Q: The target is the medium/long-chain acyl-CoA thioesterase YigI from Minwuia.

Target sequence: MSETEATTIPEGFKPFGVRDGLFGLVGPIYGRVVDGQASLGFRVERKHLNPVGTCHGGMLATLVDVQIGFGAAVANGQRRFYPTVNLTCDFVAPAKLGQWVQGRTELVRATPRMVFCNAWLEADGEIVLRANGIMKVPKDGDSRYSFIPGNEAG

Starting minibinder sequence: MDMLEEMHELYERWKNDGDEEALEELLELMAEYRREASEDDFFIYFYYSPMGLKEEYAEYLKR

The two are predicted to dock like this:
């Protein structure tokens, strides 16, 4: 298909992440924050497919891993990278070539050191993955997890 | 060239070529982008960035 650039990215989504490392290989990934709700997404391309022609479960897990950390941070009122402690995924339906996959996160509980979350991925509006996870809340002032010292909000 | 693409070009020069002037320009442009874009847009692009870049920018802000 010669028209991958003509396939629209849903309104409000912008490039997510510096293009390097893992997301330089499997991206582009896009992000949006609306009314305190963070969502990441990507268009399923041929590079994402497993041998039977659907989006590889590992790619879906990769997206939901960062979706849940990014979504948890936003939901907890913070602008910091939250490392994953636990991620549990149920792959409930396939995502197919050309579909737009996007996620959402629900904060279940936050403590000073951990957040507990649910997350989902939808492909063109149909749920393909449900997840839950535990994210670490980094200590305030640790620049490895935040660009802006003292702006961790919390 | 939009600001995100300019920042990416500078990042590549720093990462791949060790161009310290590119890093300095990148840090200045990151500060400009943060002022001109929403806090959320800054966070969307830089959330998943190398730890070294986070540390460099944090030090830049202390100047």
């Amino acid at each position: 298909m010669s028209e991958t650039e003509a396939t629209t990215i849903p309104e409000g989504f912008k490039p997510f992440g510096v293009r390097d490392g893992l997301f330089g290989l499997v991206g582009p990934i896009y992000g949006r924050v609306v009314d305190g709700q963070a969502s990441l997404g990507f268009r399923v391309e041929r590079k994402h497919l497993n041998p039977v022609g659907t989006c590889h479960g590992g790619m879906l897990a990769t997206l939901v891993d960062v979706q849940i950390g990014f979504g948890a941070a936003v939901a907890n009122g913070q602008r910091r990278f939250y490392p994953t402690v636990n991620l549990t995924c149920d792959f409930v339906a396939p995502a197919k070539l050309g579909q737009w996959v996007q996620g959402r996160t629900e904060l279940v509980r936050a403590t000073p050191r951990m957040v507990f979350c649910n997350a989902w991925l939808e492909a063109d509006g149909e749920i393909v993955l449900r997840a839950n996870g535990i994210m670490k809340v980094p200590k305030d002032g640790d620049s490895r997890y935040s660009f802006i010292p003292g702006n961790e909000a919390g | 060239m939009d600001m995100l693409e300019e920042m990416h070009e500078l990042y590549e020069r720093w990462k791949n070529d060790g161009d310290e002037e590119a890093l300095e320009e990148l840090l200045e442009l990151m500060a400009e982008y943060r002022r001109e874009a929403s806090e959320d847009d800054f966070f969307i692009y830089f959330y998943y960035s190398p730890m070294g870049l986070k540390e460099e920018y944090a030090e830049y802000l202390k100047r």

A: All structures and binding outcomes here are predictions from modeled complexes, not measurements.

Q: Phe43His + Lys54Asp in the binder: keep or toss?

A: Toss; predicted binding worsens sharply. At the start, Phe43 rests against target Phe70, Val74, Arg79 and Arg80, and Lys54 against target Tyr145 and Phe147. The variant cannot be placed reliably. A more polar ring and a short acid may suit these largely nonpolar surfaces poorly.

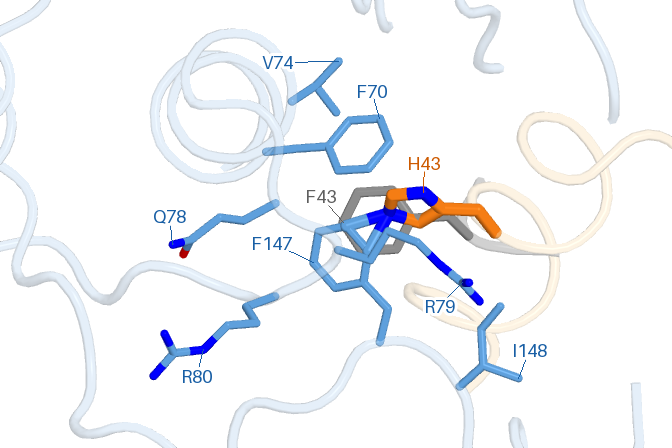
Phe43His is shown with the old side chain gray, the new one orange, and target residues including Phe70, Val74 and Arg79 blue. Throughout, dashed lines are the polar contacts of just the one model drawn; the text follows the consensus of the predictions, so the two can differ.

Q: Does Lys15Met + Arg34Lys + Lys54Arg make a better or a worse binder?

A: A worse one, by prediction. Met15 gives up the salt bridge to target Asp20. Lys34 gains packing against target Ile148, while Arg54 keeps target Phe147 but loses Tyr145. The missing charge pair may matter, though its effect is not isolated.

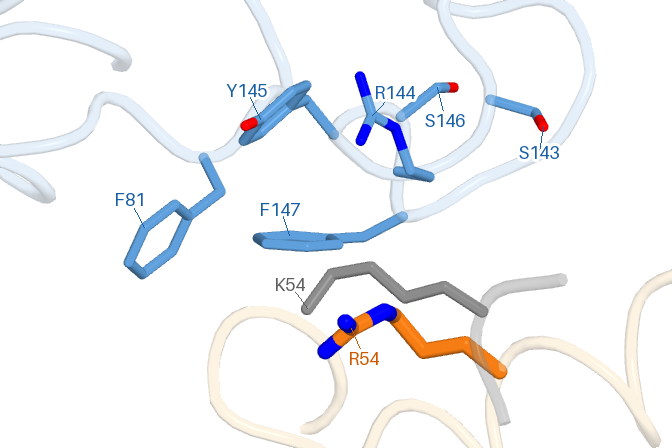
Lys54Arg is shown near target Arg144, Tyr145 and Phe147.

Q: What's the likely effect of Arg34Phe + Ile44Lys?

A: Likely a large loss in binding, with no dependable bound structure predicted. Arg34 only grazes the target, but Ile44 nestles among target Phe16, Gly31, Arg32, Val33 and Phe70. Burying a charge there is the more plausible cause.

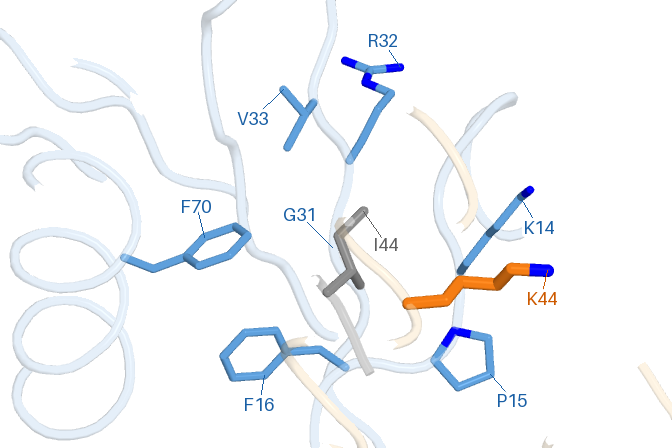
Ile44Lys is overlaid on the earlier pose beside target Phe16, Val33 and Phe70.

Q: Tell me whether Phe43Leu + Tyr47Gly + Lys54Arg gains or loses affinity.

A: It gains predicted affinity and becomes the baseline. In binder helix 3, Leu43 contacts target Phe70 and Phe147. Gly47 surrenders the tyrosine's backbone-directed hydrogen bonds and broad packing, including against target Phe16, Val66 and Phe81. In helix 4, Arg54 now hydrogen-bonds to the backbone of target Ser146 and meets Pro149. The contacts don't readily explain a gain despite losing so much, and no single substitution can take the credit.

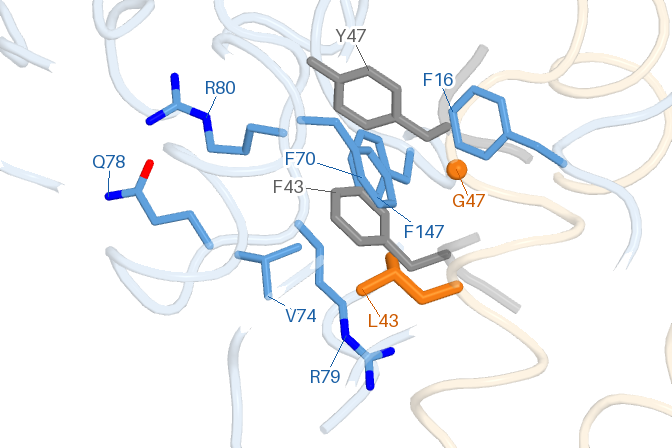
Phe43Leu and Tyr47Gly are shown with target Phe16, Phe70 and Phe147.

Q: True or false: Glu5Asn + Tyr48Lys + Arg54Lys strengthens binding.

A: False; modeled binding gets much weaker, and the binder's placement is uncertain. The variant removes Glu5's salt bridge to target Arg19, the loop ring lying against target Phe16, Val66 and Phe81, and the arginine reaching target Ser146. Lys48 seems a poor match for that hydrophobic patch.

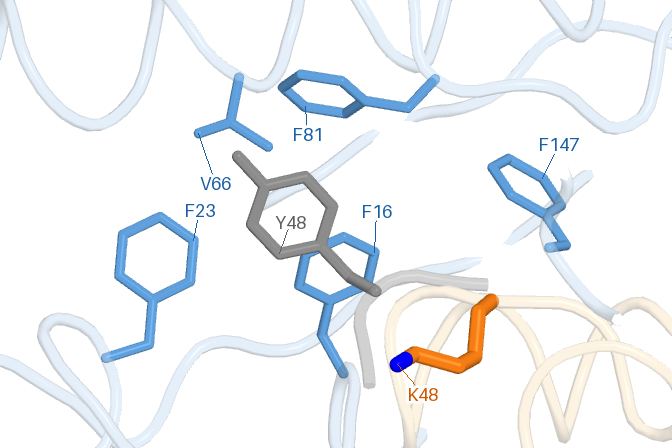
Tyr48Lys is overlaid on the earlier pose near target Phe16, Val66 and Phe81.

Q: Would Tyr11His + Glu39Ala count as affinity-maturing?

A: No, it erodes predicted affinity severely. Tyr11, in helix 1, covers target Val18 and hydrogen-bonds to Asp20, whereas His11 hardly reaches that aspartate. Ala39 adds contact with target Arg79 and a backbone hydrogen bond to Asn151, apparently too little to compensate.

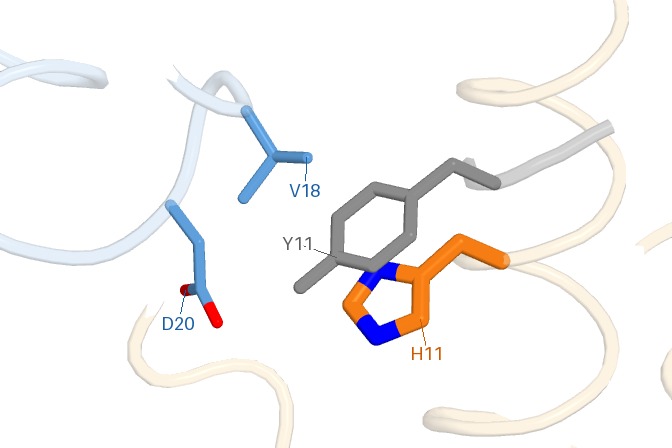
Tyr11His is shown beside target Val18 and Asp20.

Q: Leu43Lys + Gly47Gln + Arg54Lys: keep or toss?

A: Toss; computed binding falls steeply, and no convincing complex emerges. Lys43 brings charge where leucine meets target Phe70 and Phe147, Gln47 adds polar bulk nearby, and Lys54 may lose arginine's bond to target Ser146. Any of these could contribute.

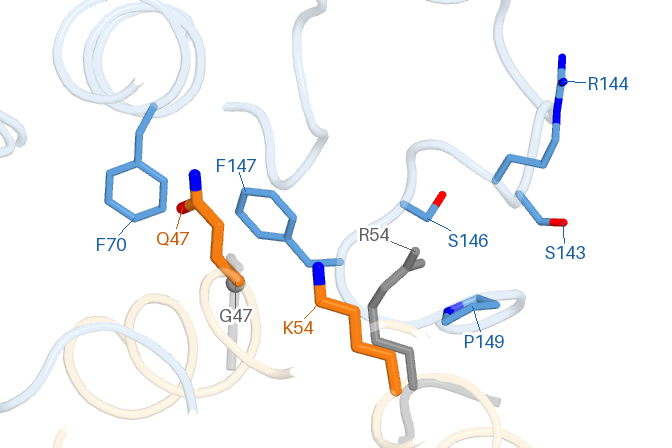
Arg54Lys and Gly47Gln are overlaid on the earlier pose with target Phe70, Ser146 and Phe147.

Q: Is the binder better or worse with Leu4Thr + Pro50Glu + Leu53Glu?

A: Far worse in the prediction, which leaves its position on the target in doubt. In the baseline, Leu4 touches target Lys14 and Pro15, Pro50 sits against target Val18 and Asp20, and Leu53 skims that valine. The variant probably sacrifices nonpolar contact while bringing repelling acids toward target Asp20.

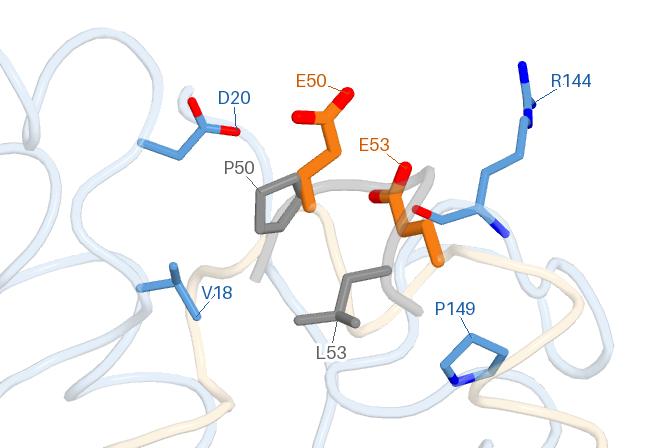
Pro50Glu and Leu53Glu are shown with target Val18, Asp20 and Arg144.

Q: What's the likely effect of Asp40Ala + Phe46Leu + Leu61Tyr?

A: A major loss in binding is expected. Baseline Asp40 contacts target Val33, while Phe46 leans on target Ile148, which binder Leu61 only brushes. Shrinking both helix 3 side chains may loosen the fit, but without a reliable structure the cause stays open.

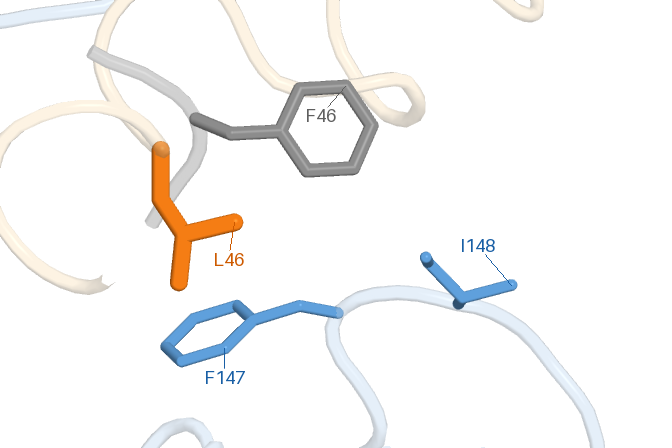
Phe46Leu is shown near target Phe147 and Ile148.

Q: Does the His8Asn + Glu36Ser variant gain or lose affinity?

A: It is predicted to gain, and both substitutions join the baseline. His8 hydrogen-bonds to target Arg19; Asn8 bonds to that residue's backbone, and binder Glu12 gains a salt bridge to its side chain. The smaller amide may let the arginine settle differently. Position 36 makes no lasting contact either way, though it could act indirectly. Elsewhere, binder Arg34 and Phe42 gain packing, while Leu43 loses target Phe70 and binder Tyr48 loses target Phe81.

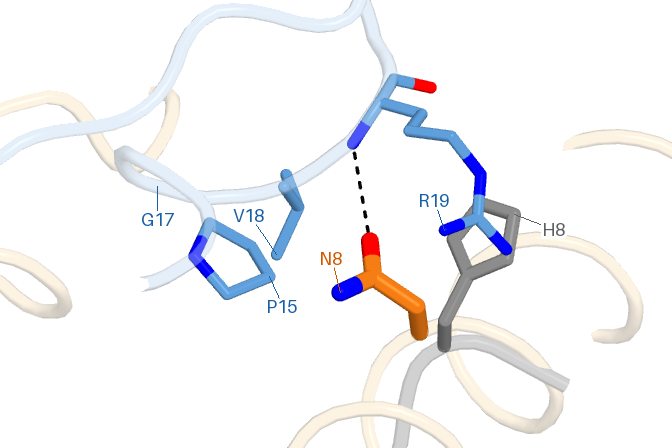
His8Asn is shown with target Gly17, Val18 and Arg19.

Q: True or false: Glu39Asp + Tyr45Phe strengthens binding.

A: False; predicted binding is essentially unchanged, so the baseline stays. Asp39 preserves the salt bridge to target Arg79, and Phe45 keeps target Val18 while adding Gly17. The shorter acid and the missing hydroxyl both appear tolerated.

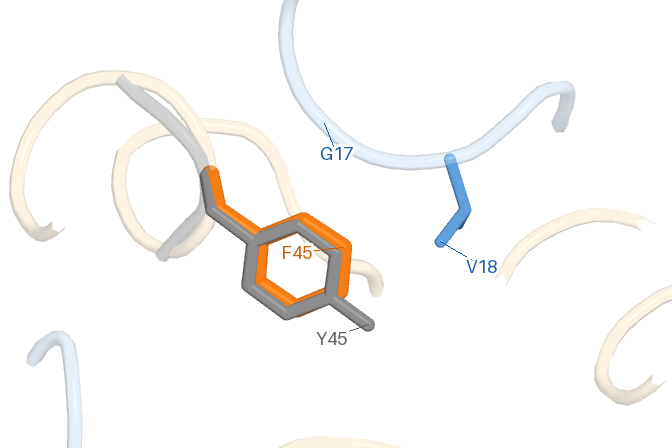
Tyr45Phe is shown against target Gly17 and Val18.

Q: Would Ile44Met + Tyr57Trp mature affinity?

A: No, computed affinity drops greatly. Met44 retains the backbone hydrogen bond to target Gly17 but loses isoleucine's contacts with target Lys14 and Val33. Trp57 scarcely reaches target Ile148, where tyrosine sits closely. Both replacements are hydrophobic, which suggests that shape matters too.

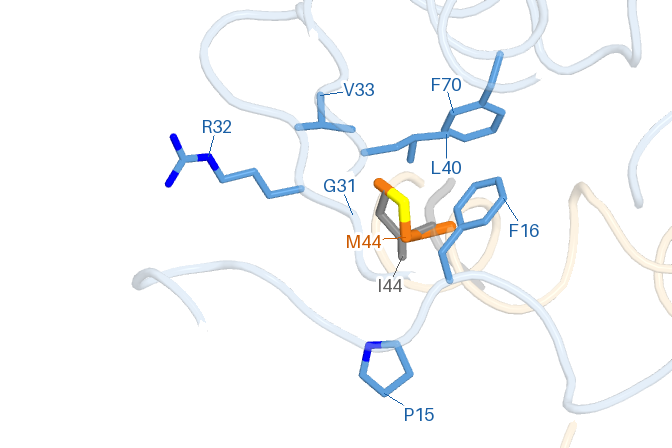
Ile44Met is shown among target Phe16, Val33 and Phe70.

Q: Glu5Pro + Asn8Asp + Tyr57Trp: keep or toss?

A: Toss; expected binding is far weaker, and the pose is unresolved. Glu5 and Asn8 both hold target Arg19 in the baseline. Proline removes a salt bridge and may distort helix 1, while aspartate lacks the amide's hydrogen-bond donor. Trp57 may again disturb packing at target Ile148.

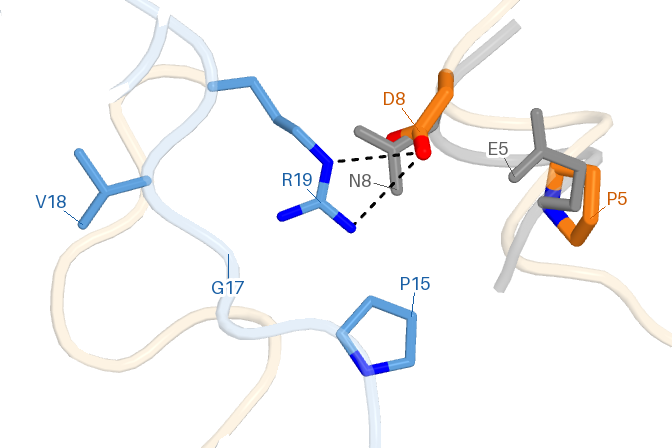
Asn8Asp and Glu5Pro are shown near target Pro15 and Arg19.

Q: Does Ile44Val + Gly47Pro + Glu55Lys give a better or a worse binder?

A: A much worse one, by prediction, and it finds no settled place on the target. Valine shortens the side chain that fits against target Phe16, Val33 and Phe70, and Pro47 may bend the end of helix 3. Glu55 only grazes target Pro149, so its charge reversal is harder to interpret.

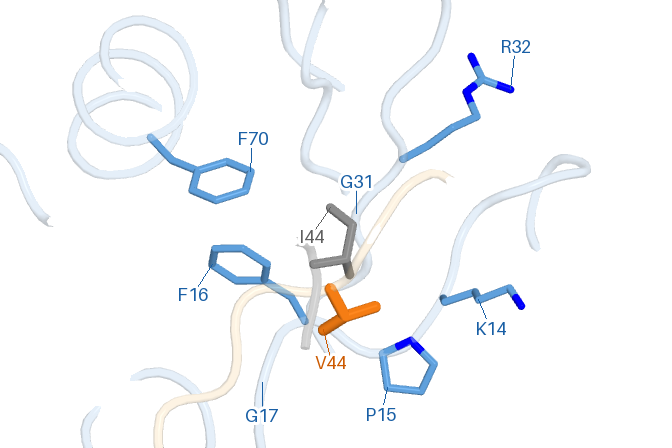
Ile44Val is overlaid on the earlier pose beside target Phe16, Gly31 and Phe70.

Q: What's the likely effect of Leu43Phe + Leu61Val?

A: Likely no real change in modeled binding, so the baseline stays. Phe43 keeps target Val74 and Arg79 and exchanges Phe147 for Phe70 and Arg80, while binder position 61 remains at the rim. Either hydrophobic residue seems acceptable at 43.

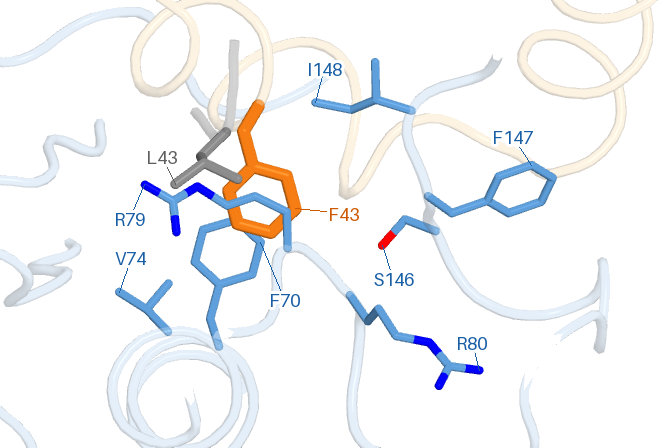
Leu43Phe is shown with target Phe70, Val74 and Arg79.

Q: Tell me whether Glu12Asp + Phe42Met + Arg54Trp gains or loses affinity.

A: It loses predicted affinity heavily and cannot be positioned with confidence. Asp12 may fall short of target Arg19, Met42 replaces a ring lying against target Arg79 and Ile148, and Trp54 is unlikely to reproduce arginine's bond to target Ser146.

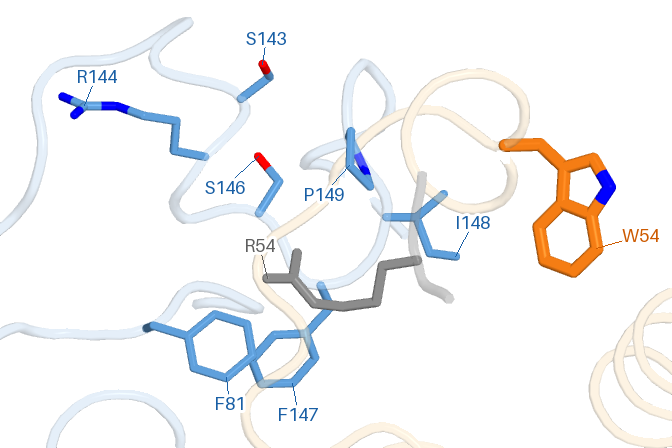
Arg54Trp is overlaid on the earlier pose near target Ser146, Phe147 and Pro149.

Q: True or false: Tyr45Phe + Ser49Leu strengthens binding.

A: True, modeled binding improves, and this becomes the baseline. Loop residue Ser49 only skims target Gly17 and Val18, whereas Leu49 packs against both, as does Phe45. Binder Asn8 also gains a bond to the backbone of target Gly17. Since Tyr45Phe brings no gain alongside Glu39Asp, leucine's nonpolar surface is the likelier contributor, though the pair may cooperate.

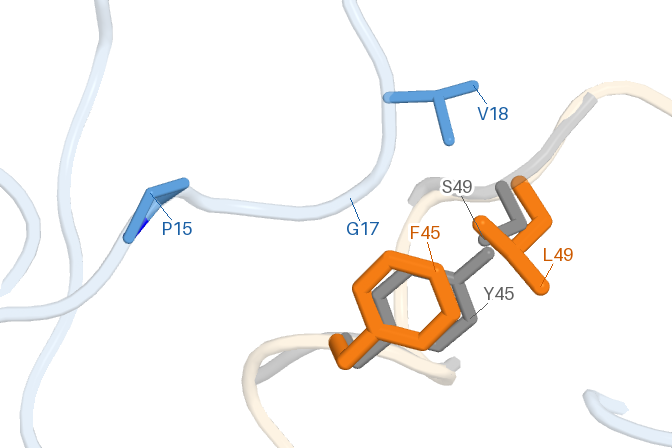
Tyr45Phe and Ser49Leu are shown with target Pro15, Gly17 and Val18.

Q: Would Arg34Glu + Glu39Trp be affinity-maturing?

A: No, predicted affinity stays flat, and the baseline stands. Glu34 removes a positive charge near target Arg79 but loosens contact with Ile148. Trp39 replaces a salt bridge to that arginine with packing. These effects may cancel.

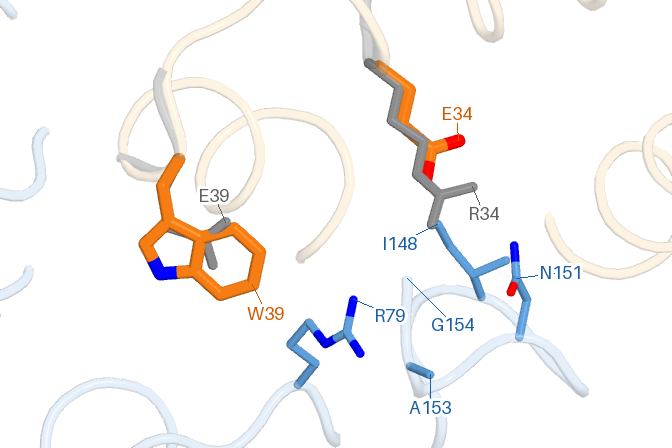
Arg34Glu and Glu39Trp are shown near target Arg79 and Ile148.

Q: Which design is best overall?

A: The one carrying His8Asn + Glu36Ser + Phe43Leu + Tyr45Phe + Tyr47Gly + Ser49Leu + Lys54Arg. It has a confidently modeled interface and is predicted to bind far better than the start.

Its sequence: MDMLEEMNELYERWKNDGDEEALEELLELMAEYRRSASEDDFLIFFGYLPMGLREEYAEYLKR

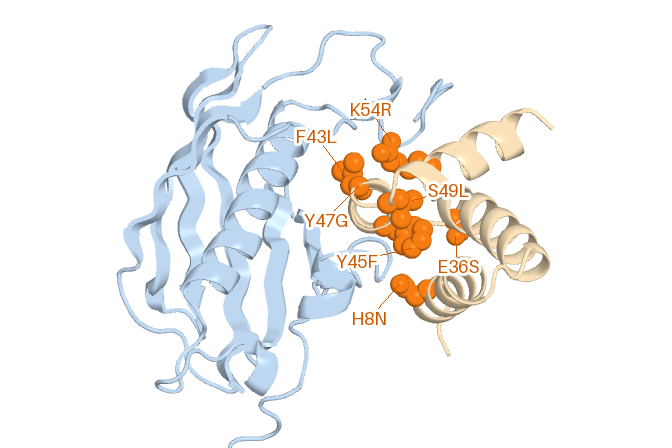
The final complex shows the target in pale blue and the binder in pale orange, with changed side chains as orange spheres.

Q: What does this target want from a binder?

A: The predictions favor a hydrophobic center: binder Ile44 against target Phe16, Val33 and Phe70, leucine or phenylalanine at binder position 43, and aromatics at 42, 46 and 48. Position 47 can do without a side chain. Binder Tyr11, Phe45, Leu49 and Pro50 cover target Val18.

Around this center, they favor binder Glu5, Asn8 and Glu12 holding target Arg19, and binder Arg54 bonding to the backbone of target Arg144 and Ser146.

They disfavor lysine at 43, 44 or 48, reshaping Ile44, new prolines in helices, and acids near target Asp20. Because the substitutions come in groups, each of these preferences remains an inference.